# A minibinder for D-alanine–D-alanine ligase

The surface covered by this binder consisted of an exposed edge strand, a neighbouring helix bearing tyrosines, and an adjoining patch of helices and loops. It belonged to a bacterial D-alanine–D-alanine ligase, an enzyme that makes a building block of the cell wall.

Target sequence: MKKIRVGILFGGRSAEHEVSLQSAQNIIDAIDKDKYDVTLIGIDKQGQWHLNDKSQFLLNSNDPKLIALNKSGKNVMLIPGSPKQQLIHTADQGADAGMDVIFPVLHGSYGEDGTVQGLLKLANIPFVGAGVLGSAVGMDKDVMKRLLRDAGIPIASFKVYYGWEQDNMDFAGAVKELGLPLFVKPANMGSSVGVSKVRNEAEFMAAMKEAFRFDNKVLVEEFVPGREVECAVLGNDSPIASAVGEIIAQQDFYSYEAKYIDENGAVLEIPAKISPAASKEIQDIAIKAFKVLCCEGMARVDCFLTPENGVIVNEINTIPGFTRISMYPKLWEISGIAYSDLIDRLIQLALERHTREQRLQTSYAKT

Starting binder, 69 residues: MYRIFILSEDSAVAFLKALYRRDGDDDDVDDLDDVDESDVVRLLRRQGYEVEETDEIGRTFYILARRRR

This is the structural model for those sequences.
């Protein structure tokens, strides 16, 4: 049988570059090599694309503190509209054989915001994960919250500010509408970048200035008391939800240890210690949010579970971390879908969606 | 039930020092200038965890553990 040619697109320009490298290594190790033939496409921190050998795509792979992308591979570029030879070597203009599907493992800006998805769409290559629309609306917290609110899915109350409004922001008005504390967030950033908790006007002004360094659009949200829970979603037209996981809050973690977890550390509990009824509601809301936000393939839906057992959607991650011990794959493993099977399902979902889309007519011409 | 501990190198050192002091083993705590994965695993086991998997990505430890209680 001919193997399906999978291009793994990894690395990137975001702060999650190293997580992406590890995810790529874990995917290569686990993918069914009888079914799939893998091509590695690394994107360095400058945005250059490198075609690499599977055995040598990482430098210093035996020292976790020094792991880096091997940049000595061939520089390549993607050619839109060429289904048989999509990669051209920039130095000698040679071409590699085509790819049947791309698996992007690019986190954050330029990976989850629809830009890479748009490039792959123009190249007419099937790809894993949300399409152009689902990626863009999932990434922009303002648009995401508006769509969820329209669908009746609970969200935290919020106000939106644009960069041109910075000299005309009304803290007292925001407090009247939203209460205290407030959370200030850039609209299009992940991984808590530029997020600040605000308790007074001085903190508000500093937080807004900081957030506007990352985005021209900034949200101010009410505080939601509750437990942070996460649910994985998998599928296209009939998505399924995983078991629910929890991010352990510092006050619920042993108080002695909590003071030593920095902003980049966390403790995850899988499955979450919640009632079956709460778990079912989170799963149902996660599926509904996934569909409302036009996602396909995969996403991780992040929620608050309030003390009154209300579920409030916080955000959606269309390319969640994909290392062997990341939340998304571990949620599926606990739910009965092994890591290798998850990879296979995601690739098949990408191929299925592409086939569905290719059957749609784009002109009036009739035969 | 599983827990995943995500600890920076500095957080891991502070975490180990705190656990040693709680267990009453103070004479070696101030000598912890560096920590590796095995140190964190050993102390998690003393706290009642069964460690399933470990990984280190950059300067961050990832530890999959199960608590039996």
């Amino acid at each position: 049988m001919k193997k399906i040619r999978v291009g793994i697109l990894f690395g990137g320009r975001s702060a999650e570059h190293e997580v992406s490298l590890q995810s790529a290594q874990n995917i290569i190790d686990a993918i069914d090599k009888d079914k799939y033939d893998v091509t590695l496409i690394g994107i360095d921190k400058q945005g250059q694309w490198h075609l690499n050998d599977k055995s040598q795509f990482l430098l210093n792979s035996n020292d976790p503190k020094l792991i880096a992308l091997n940049k000595s591979g061939k520089n390549v570029m993607l050619i839109p509209g060429s289904p048989k030879q999509q990669l051209i070597h920039t130095a000698d203009q040679g071409a590699d054989a085509g790819m049947d599907v791309i698996f992007p493992v690019l986190h954050g800006s330029y990976g989850e915001d629809g830009t890479v998805q748009g490039l792959l769409k123009l190249a007419n290559i099937p790809f894993v994960g949300a399409g152009v629309l689902g990626s863009a609306v999932g990434m922009d917290k303002d648009v995401m919250k508006r769509l969820l609110r329209d669908a009746g899915i609970p969200i935290a109350s919020f106000k939106v500010y644009y960069g041109w409004e910075q000299d005309n922001m009304d803290f007292a008005g925001a407090v009247k509408e939203l209460g205290l504390p407030l959370f200030v967030k850039p609209a299009n950033m992940g991984s808590s970048v530029g997020v600040s908790k605000v308790r007074n006007e001085a903190e508000f002004m500093a937080a807004m200035k900081e957030a506007f360094r990352f985005d021209n659009k900034v949200l101010v949200e009410e505080f939601v008391p509750g437990r942070e829970v996460e649910c994985a979603v998998l599928g296209n037209d009939s998505p399924i939800a995983s078991a629910v996981g929890e991010i352990i809050a510092q006050q619920d973690f042993y108080s002695y240890e909590a003071k030593y977890i920095d902003e980049n550390g966390a403790v995850l509990e899988i499955p979450a210690k919640i009632s079956p009824a709460a778990s079912k509601e989170i799963q149902d809301i996660a599926i509904k949010a996934f569909k409302v936000l036009c996602c396909e393939g995969m996403a991780r839906v992040d929620c608050f579970l309030t003390p009154e057992n209300g579920v409030i959607v916080n955000e959606i991650n269309t390319i969640p971390g994909f290392t062997r011990i990341s939340m998304y794959p571990k949620l599926w493993e606990i739910s009965g879908i092994a890591y290798s099977d998850l990879i296979d399902r995601l690739i098949q979902l990408a191929l299925e969606r592409h086939t569905r889309e290719q059957r749609l007519q784009t002109s009036y011409a009739k035969t | 039930m599983y827990r995943i501990f995500i600890l920076s190198e500095d957080s891991a050192v502070a975490f180990l020092k705190a656990l040693y002091r709680r267990d009453g083993d103070d004479d070696d705590v101030d000598d912890l200038d560096d920590v590796d994965e095995s140190d964190v695993v050993r102390l998690l086991r003393r706290q009642g965890y069964e460690v399933e998997e470990t990984d280190e990505i950059g300067r961050t430890f990832y530890i999959l553990a199960r608590r039996r209680r």

All structures and outcomes here were predicted by a computer model, and none was measured. Each step changed the binder and was compared with the parent sequence, meaning the best design up to that point.

## The edge strand and the tyrosine-bearing helix

The binder's first strand paired with target A266, L268 and I270 through backbone hydrogen bonds, while its first helix lay against target Y256 and Y260.

Step 1 combined A18L and D55N. Binder A18 had rested against both tyrosines, and D55 had grazed target Q22 and I325. The predicted effect was negative. The model gave no reliable pose; leucine may have crowded the tyrosines, although the two changes could not be separated.

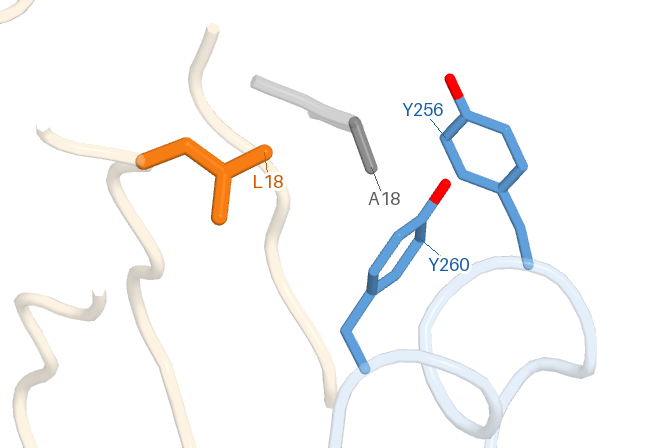
A18L, overlaid on the parent's pose near target Y256 and Y260, with the old side chain gray, the new one orange and target residues blue. Dashes in these pictures mark polar contacts in a single prediction; a bond that most other predictions lack is treated as absent in the text.

Step 2, I4W, replaced a strand residue whose side chain had nestled among target L268, I270 and K330. The variant was less likely to bind, by the model, and could not be placed with confidence. The indole ring was probably too large for a site beside the paired backbones.

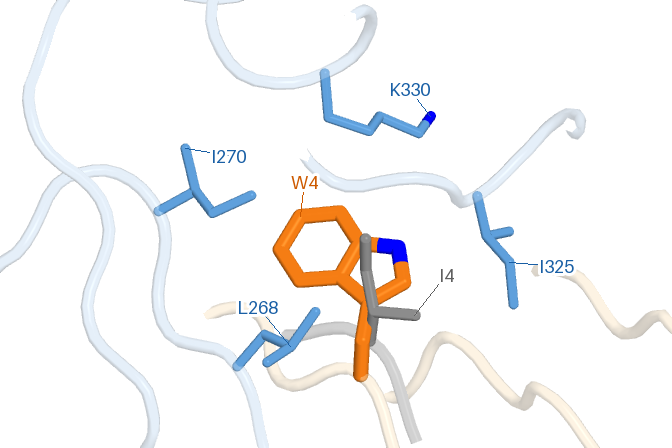
I4W among target L268, I270, I325 and K330.

In step 3, R22D reversed the charge of a helix residue lying against target Y256. Predicted binding was essentially unchanged. Aspartate kept the contact, suggesting that charge mattered little here.

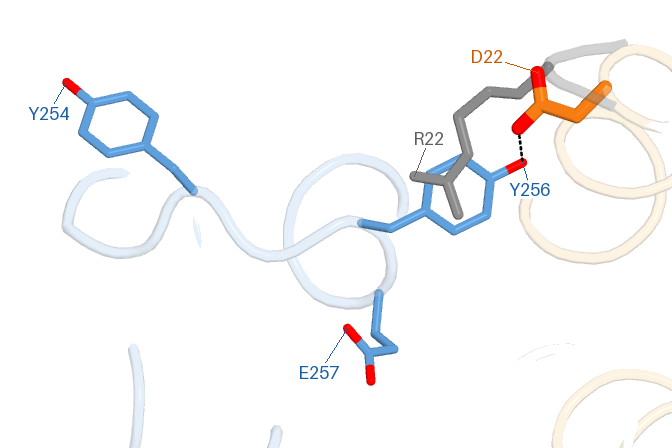
R22D near target Y254, Y256 and E257.

Step 4 made I4V and A18I, at the residues touching target L268, I270 and K330 and the tyrosines, respectively. The pair was predicted to destabilize the complex, and no dependable pose emerged. Valine may have underfilled its site, or isoleucine overfilled the other. Together with step 2, this hinted at a narrow size preference at position 4.

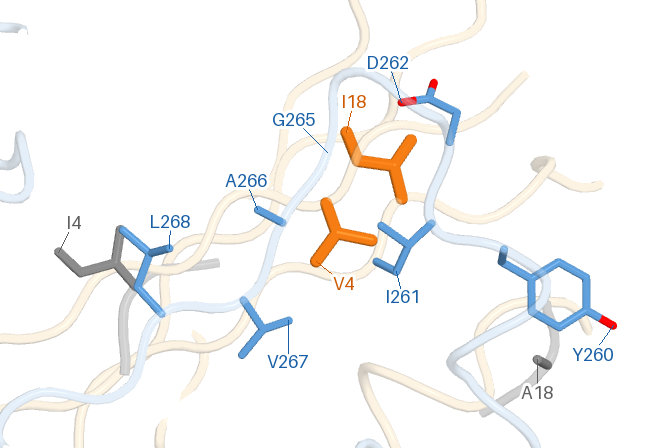
I4V and A18I, overlaid on the parent's pose, with target Y260, I261, D262 and G265 through L268.

Step 5 paired M1I with F15L. Binder M1 had touched target E269 and K273, and F15 had touched target E257. The model predicted about the same binding. I1 retained only E269, while L15 reached target Y260 as well as E257, so both sites seemed to accept other hydrophobic shapes.

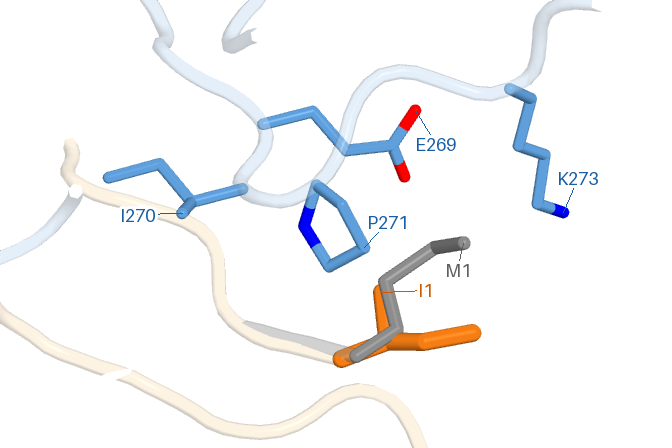
M1I beside target E269, I270, P271 and K273.

## The proline loop and the charged rim

Step 6, E56Q, removed the charge from a residue that leaned on target P64. The variant was predicted to bind more tightly and became the parent sequence. Glutamine made the same contact, so the contacts did not explain the gain. One possibility is that a neutral amide cost less to shield from water beside the proline ring.

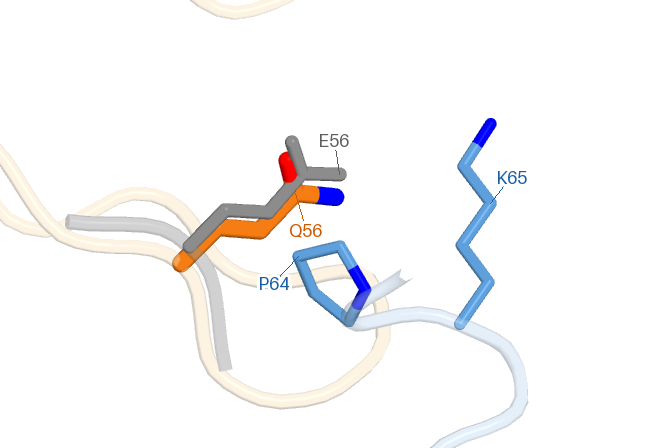
E56Q next to target P64 and K65.

Step 7 brought together R3Q, E53K and R59H. Binder R3 had touched target V267 and formed a salt bridge with E269. Binder E53 had bridged to target R324 and K330 and touched I325, while R59 had lain against the like-charged target K65. The predicted effect was strongly negative, with no trustworthy pose. Losing salt bridges and putting lysine beside positive residues were plausible causes, but no change was tested alone.

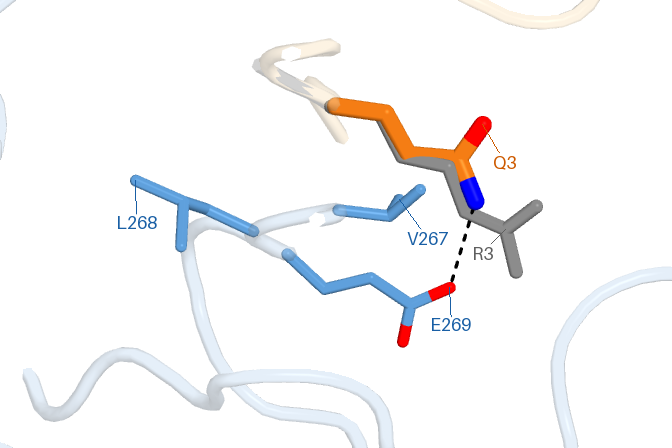
R3Q beside target V267, L268 and E269.

Step 8 introduced M1L, at the terminus touching target E269 and K273, and D34E, at a salt bridge with target K65. The predicted effect was neutral. L1 touched target E269 and P271, while E34 only brushed K65, so that bridge appeared dispensable in this setting.

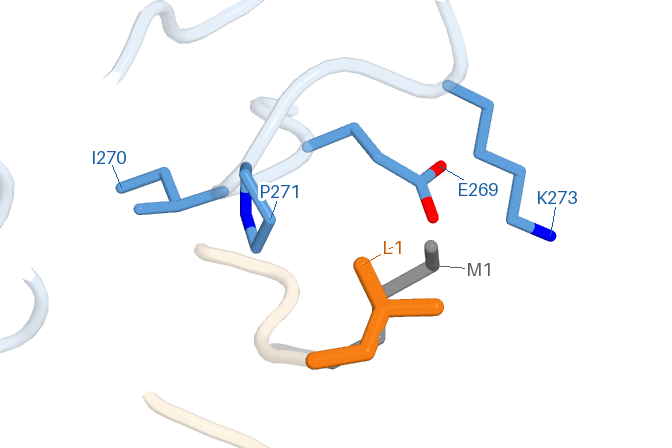
M1L near target E269, I270, P271 and K273.

## The ends of the edge strand and the patch around target I325

Step 9 joined M1S to L64F. Binder M1 still lay against target E269 and K273, and L64 had only just reached target K330. These changes were predicted to stabilize the complex, and both were carried forward. S1 hydrogen-bonded to E269, and F64 settled against target I325 and K330, although binder E53 now sat near the like-charged target E333. A hydroxyl suits a carboxylate, and a phenyl ring can cover a lysine's aliphatic stem, so either change may have helped.

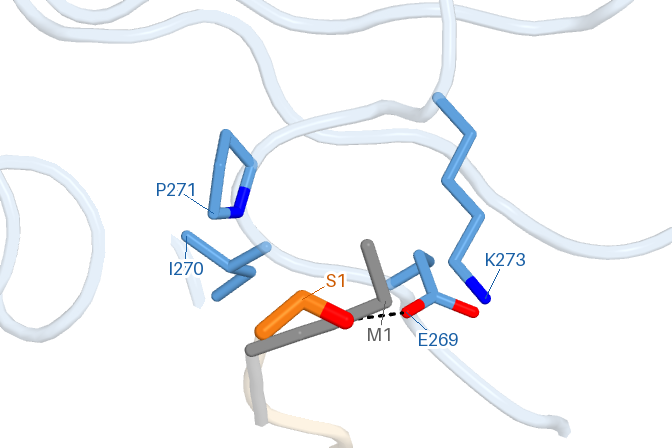
M1S with target E269, I270, P271 and K273.

Step 10 applied A14L, where alanine had touched target Y260, and F64L, where the ring had covered target I325 and K330. The variant was predicted to bind far more weakly. L14 still met Y260, but L64 scarcely reached its partners. The loss of ring packing fitted the decline, though extra bulk at position 14 could also have contributed.

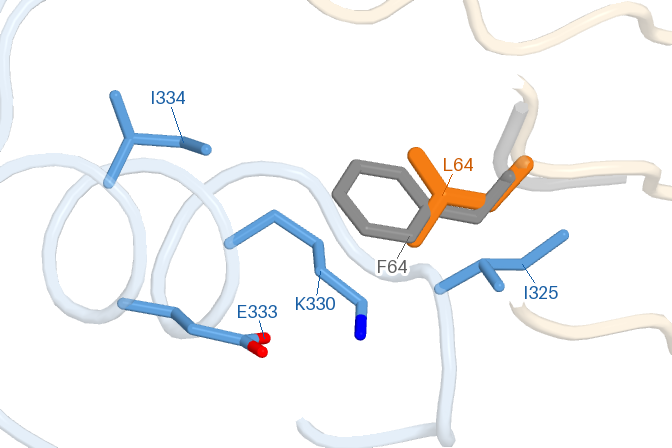
F64L against target I325, K330, E333 and I334.

In step 11, R3K altered the residue that touched target V267 and bridged to E269, close to the like-charged target K273. Predicted stability hardly moved. Lysine preserved both the packing and the bridge, suggesting that either long, positive side chain could serve.

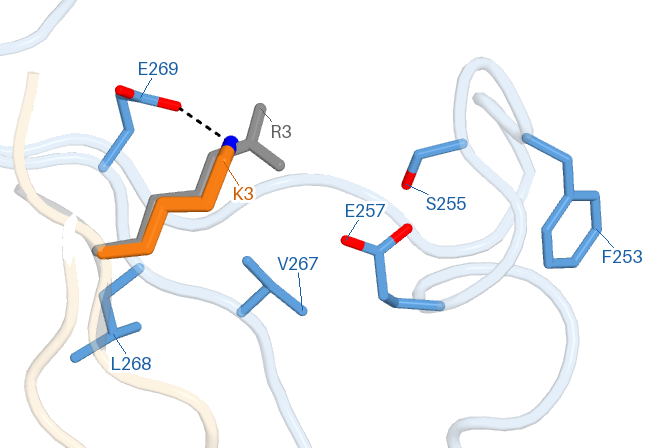
R3K with target F253, S255, E257 and V267 through E269.

Step 12 combined S11A and D55M. Binder S11 had hydrogen-bonded to target D262 and the backbone of target Y260, and D55 had pressed against target Q22 and I325. This design was more likely to bind, by the model, and became the parent sequence.

A11 gave up the hydrogen bonds, whereas M55 extended across target Q22, T323, R324 and I325. Binder T54 also gained a backbone hydrogen bond to R324, and binder R3 no longer lay near target K273. Methionine's flexible, nonpolar chain plausibly suited this patch better than a short carboxylate, though its effect was not isolated.

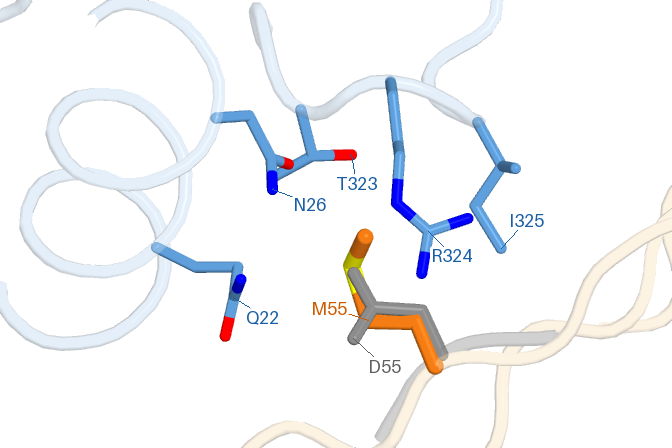
D55M with target Q22, N26, T323, R324 and I325.

Step 13 made E53Q and T54S. Binder E53 had bridged to target R324 and K330 while sitting near E333, and T54 had made the backbone bond to R324. The pair left predicted binding about level. Q53 still touched target I325 and hydrogen-bonded to K330, S54 only skimmed I325, and binder R3 picked up target F253. Relief from repulsion by E333 may have offset the lost bonds.

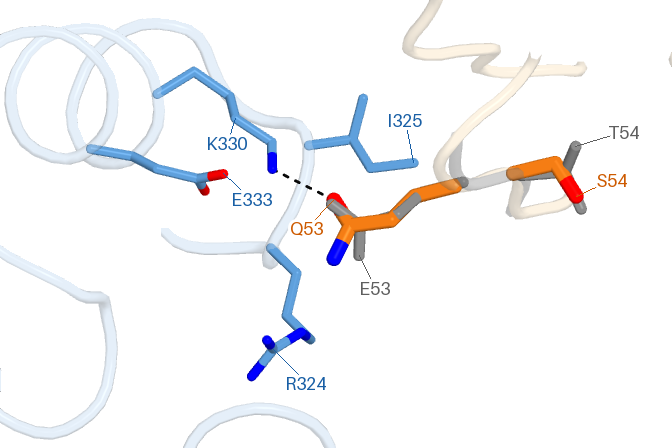
E53Q and T54S near target R324, I325, K330 and E333.

Step 14, Y62A, removed a ring that had rested on target I325. The change was predicted to destabilize the complex. Alanine still touched I325, but presumably buried much less of its hydrophobic surface.

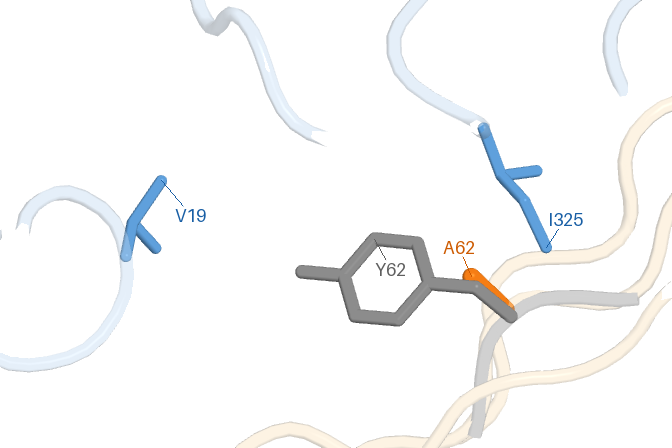
Y62A near target V19 and I325.

## Along the binder's first helix

Step 15 paired E9M with R22V. Binder E9 had formed a salt bridge with target K65, and R22 had by now only grazed target Y256. The variant was much less likely to bind, by the model. Neither new residue held a lasting contact, and the binder shifted, with its Y2 leaving target I334 and its I4 leaving target I270 as other strand contacts formed. Since position 22 had tolerated aspartate, the lost bridge was a reasonable suspect, but valine's poor fit to helices could also have mattered.

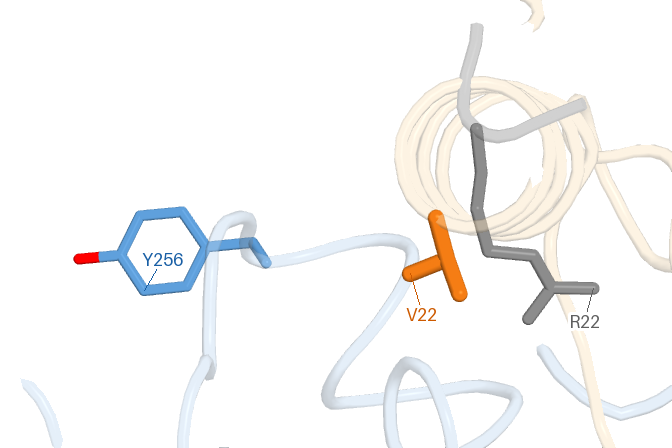
R22V near target Y256.

Step 16 introduced A11V and Q56L. Binder A11 had lightly touched target Y260 and D262, and Q56 had rested on target P64. The predicted effect was sharply negative. L56 kept P64 and V11 met target Y260, I261 and N264, but binder F15 lost target Y256 and binder A18 lost Y260. The branched valine may have wedged the helix away, though a cost from leucine could not be excluded.

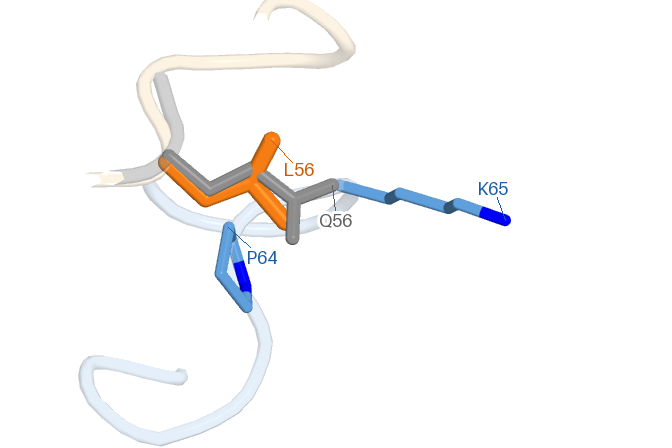
Q56L beside target P64 and K65.

Step 17 made A14N, L19V and I63A, at residues that had only brushed target Y260, Y256 and I325, respectively. The variant was predicted to bind more tightly and became the parent sequence. All three contacts stayed faint, leaving the gain unexplained.

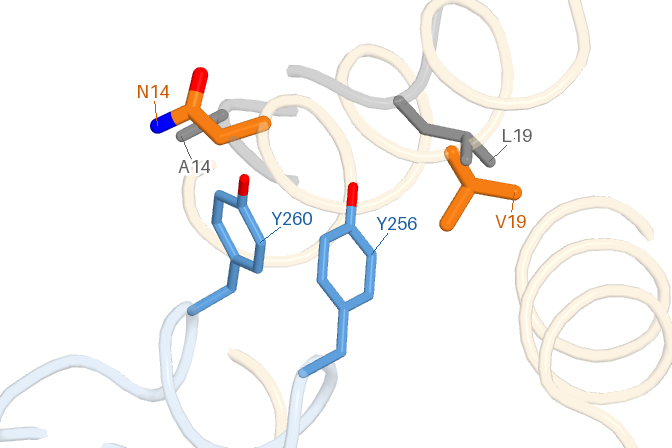
A14N and L19V near target Y256 and Y260.

## The interface as a whole

The best design came from step 17 and carried M1S, S11A, A14N, L19V, D55M, E56Q, I63A and L64F. It was predicted to bind far more tightly than the starting binder, with a confidently modelled interface.

Final sequence: SYRIFILSEDAAVNFLKAVYRRDGDDDDVDDLDDVDESDVVRLLRRQGYEVEETMQIGRTFYAFARRRR

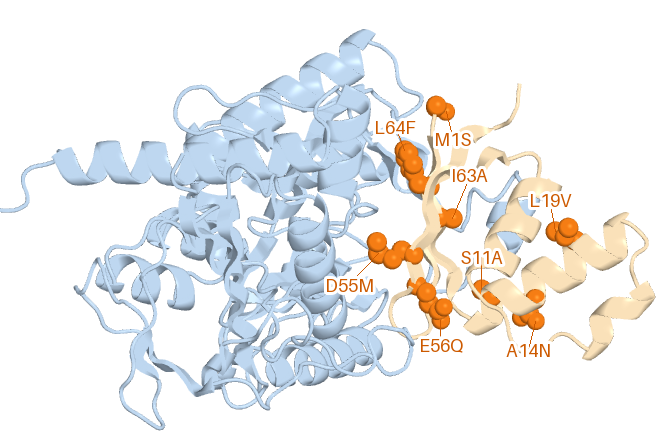
The final complex, with the target pale blue, the binder pale orange and side chains that differ from the start as orange spheres.

The predictions favored a binder strand that paired with the target's edge through positions 2, 4 and 6, with isoleucine at 4 and a long, positive side chain at 3 facing target E269. Around target I325 and K330, they favored broad hydrophobic cover, most clearly from binder Y62 and probably from M55 and F64. Glutamine was preferred to glutamate at binder position 56. With less certainty, the model favored serine at 1, an acid at 9 facing target K65, and an acid or amide at 53.

The predictions argued against tryptophan at position 4 and against trimming Y62 to alanine. On the evidence of combined changes only, they also discouraged a positive charge at 53 and larger aliphatic side chains at 11, 14 and 18, where small residues appeared to let the binder's helix lie close to the target's tyrosines.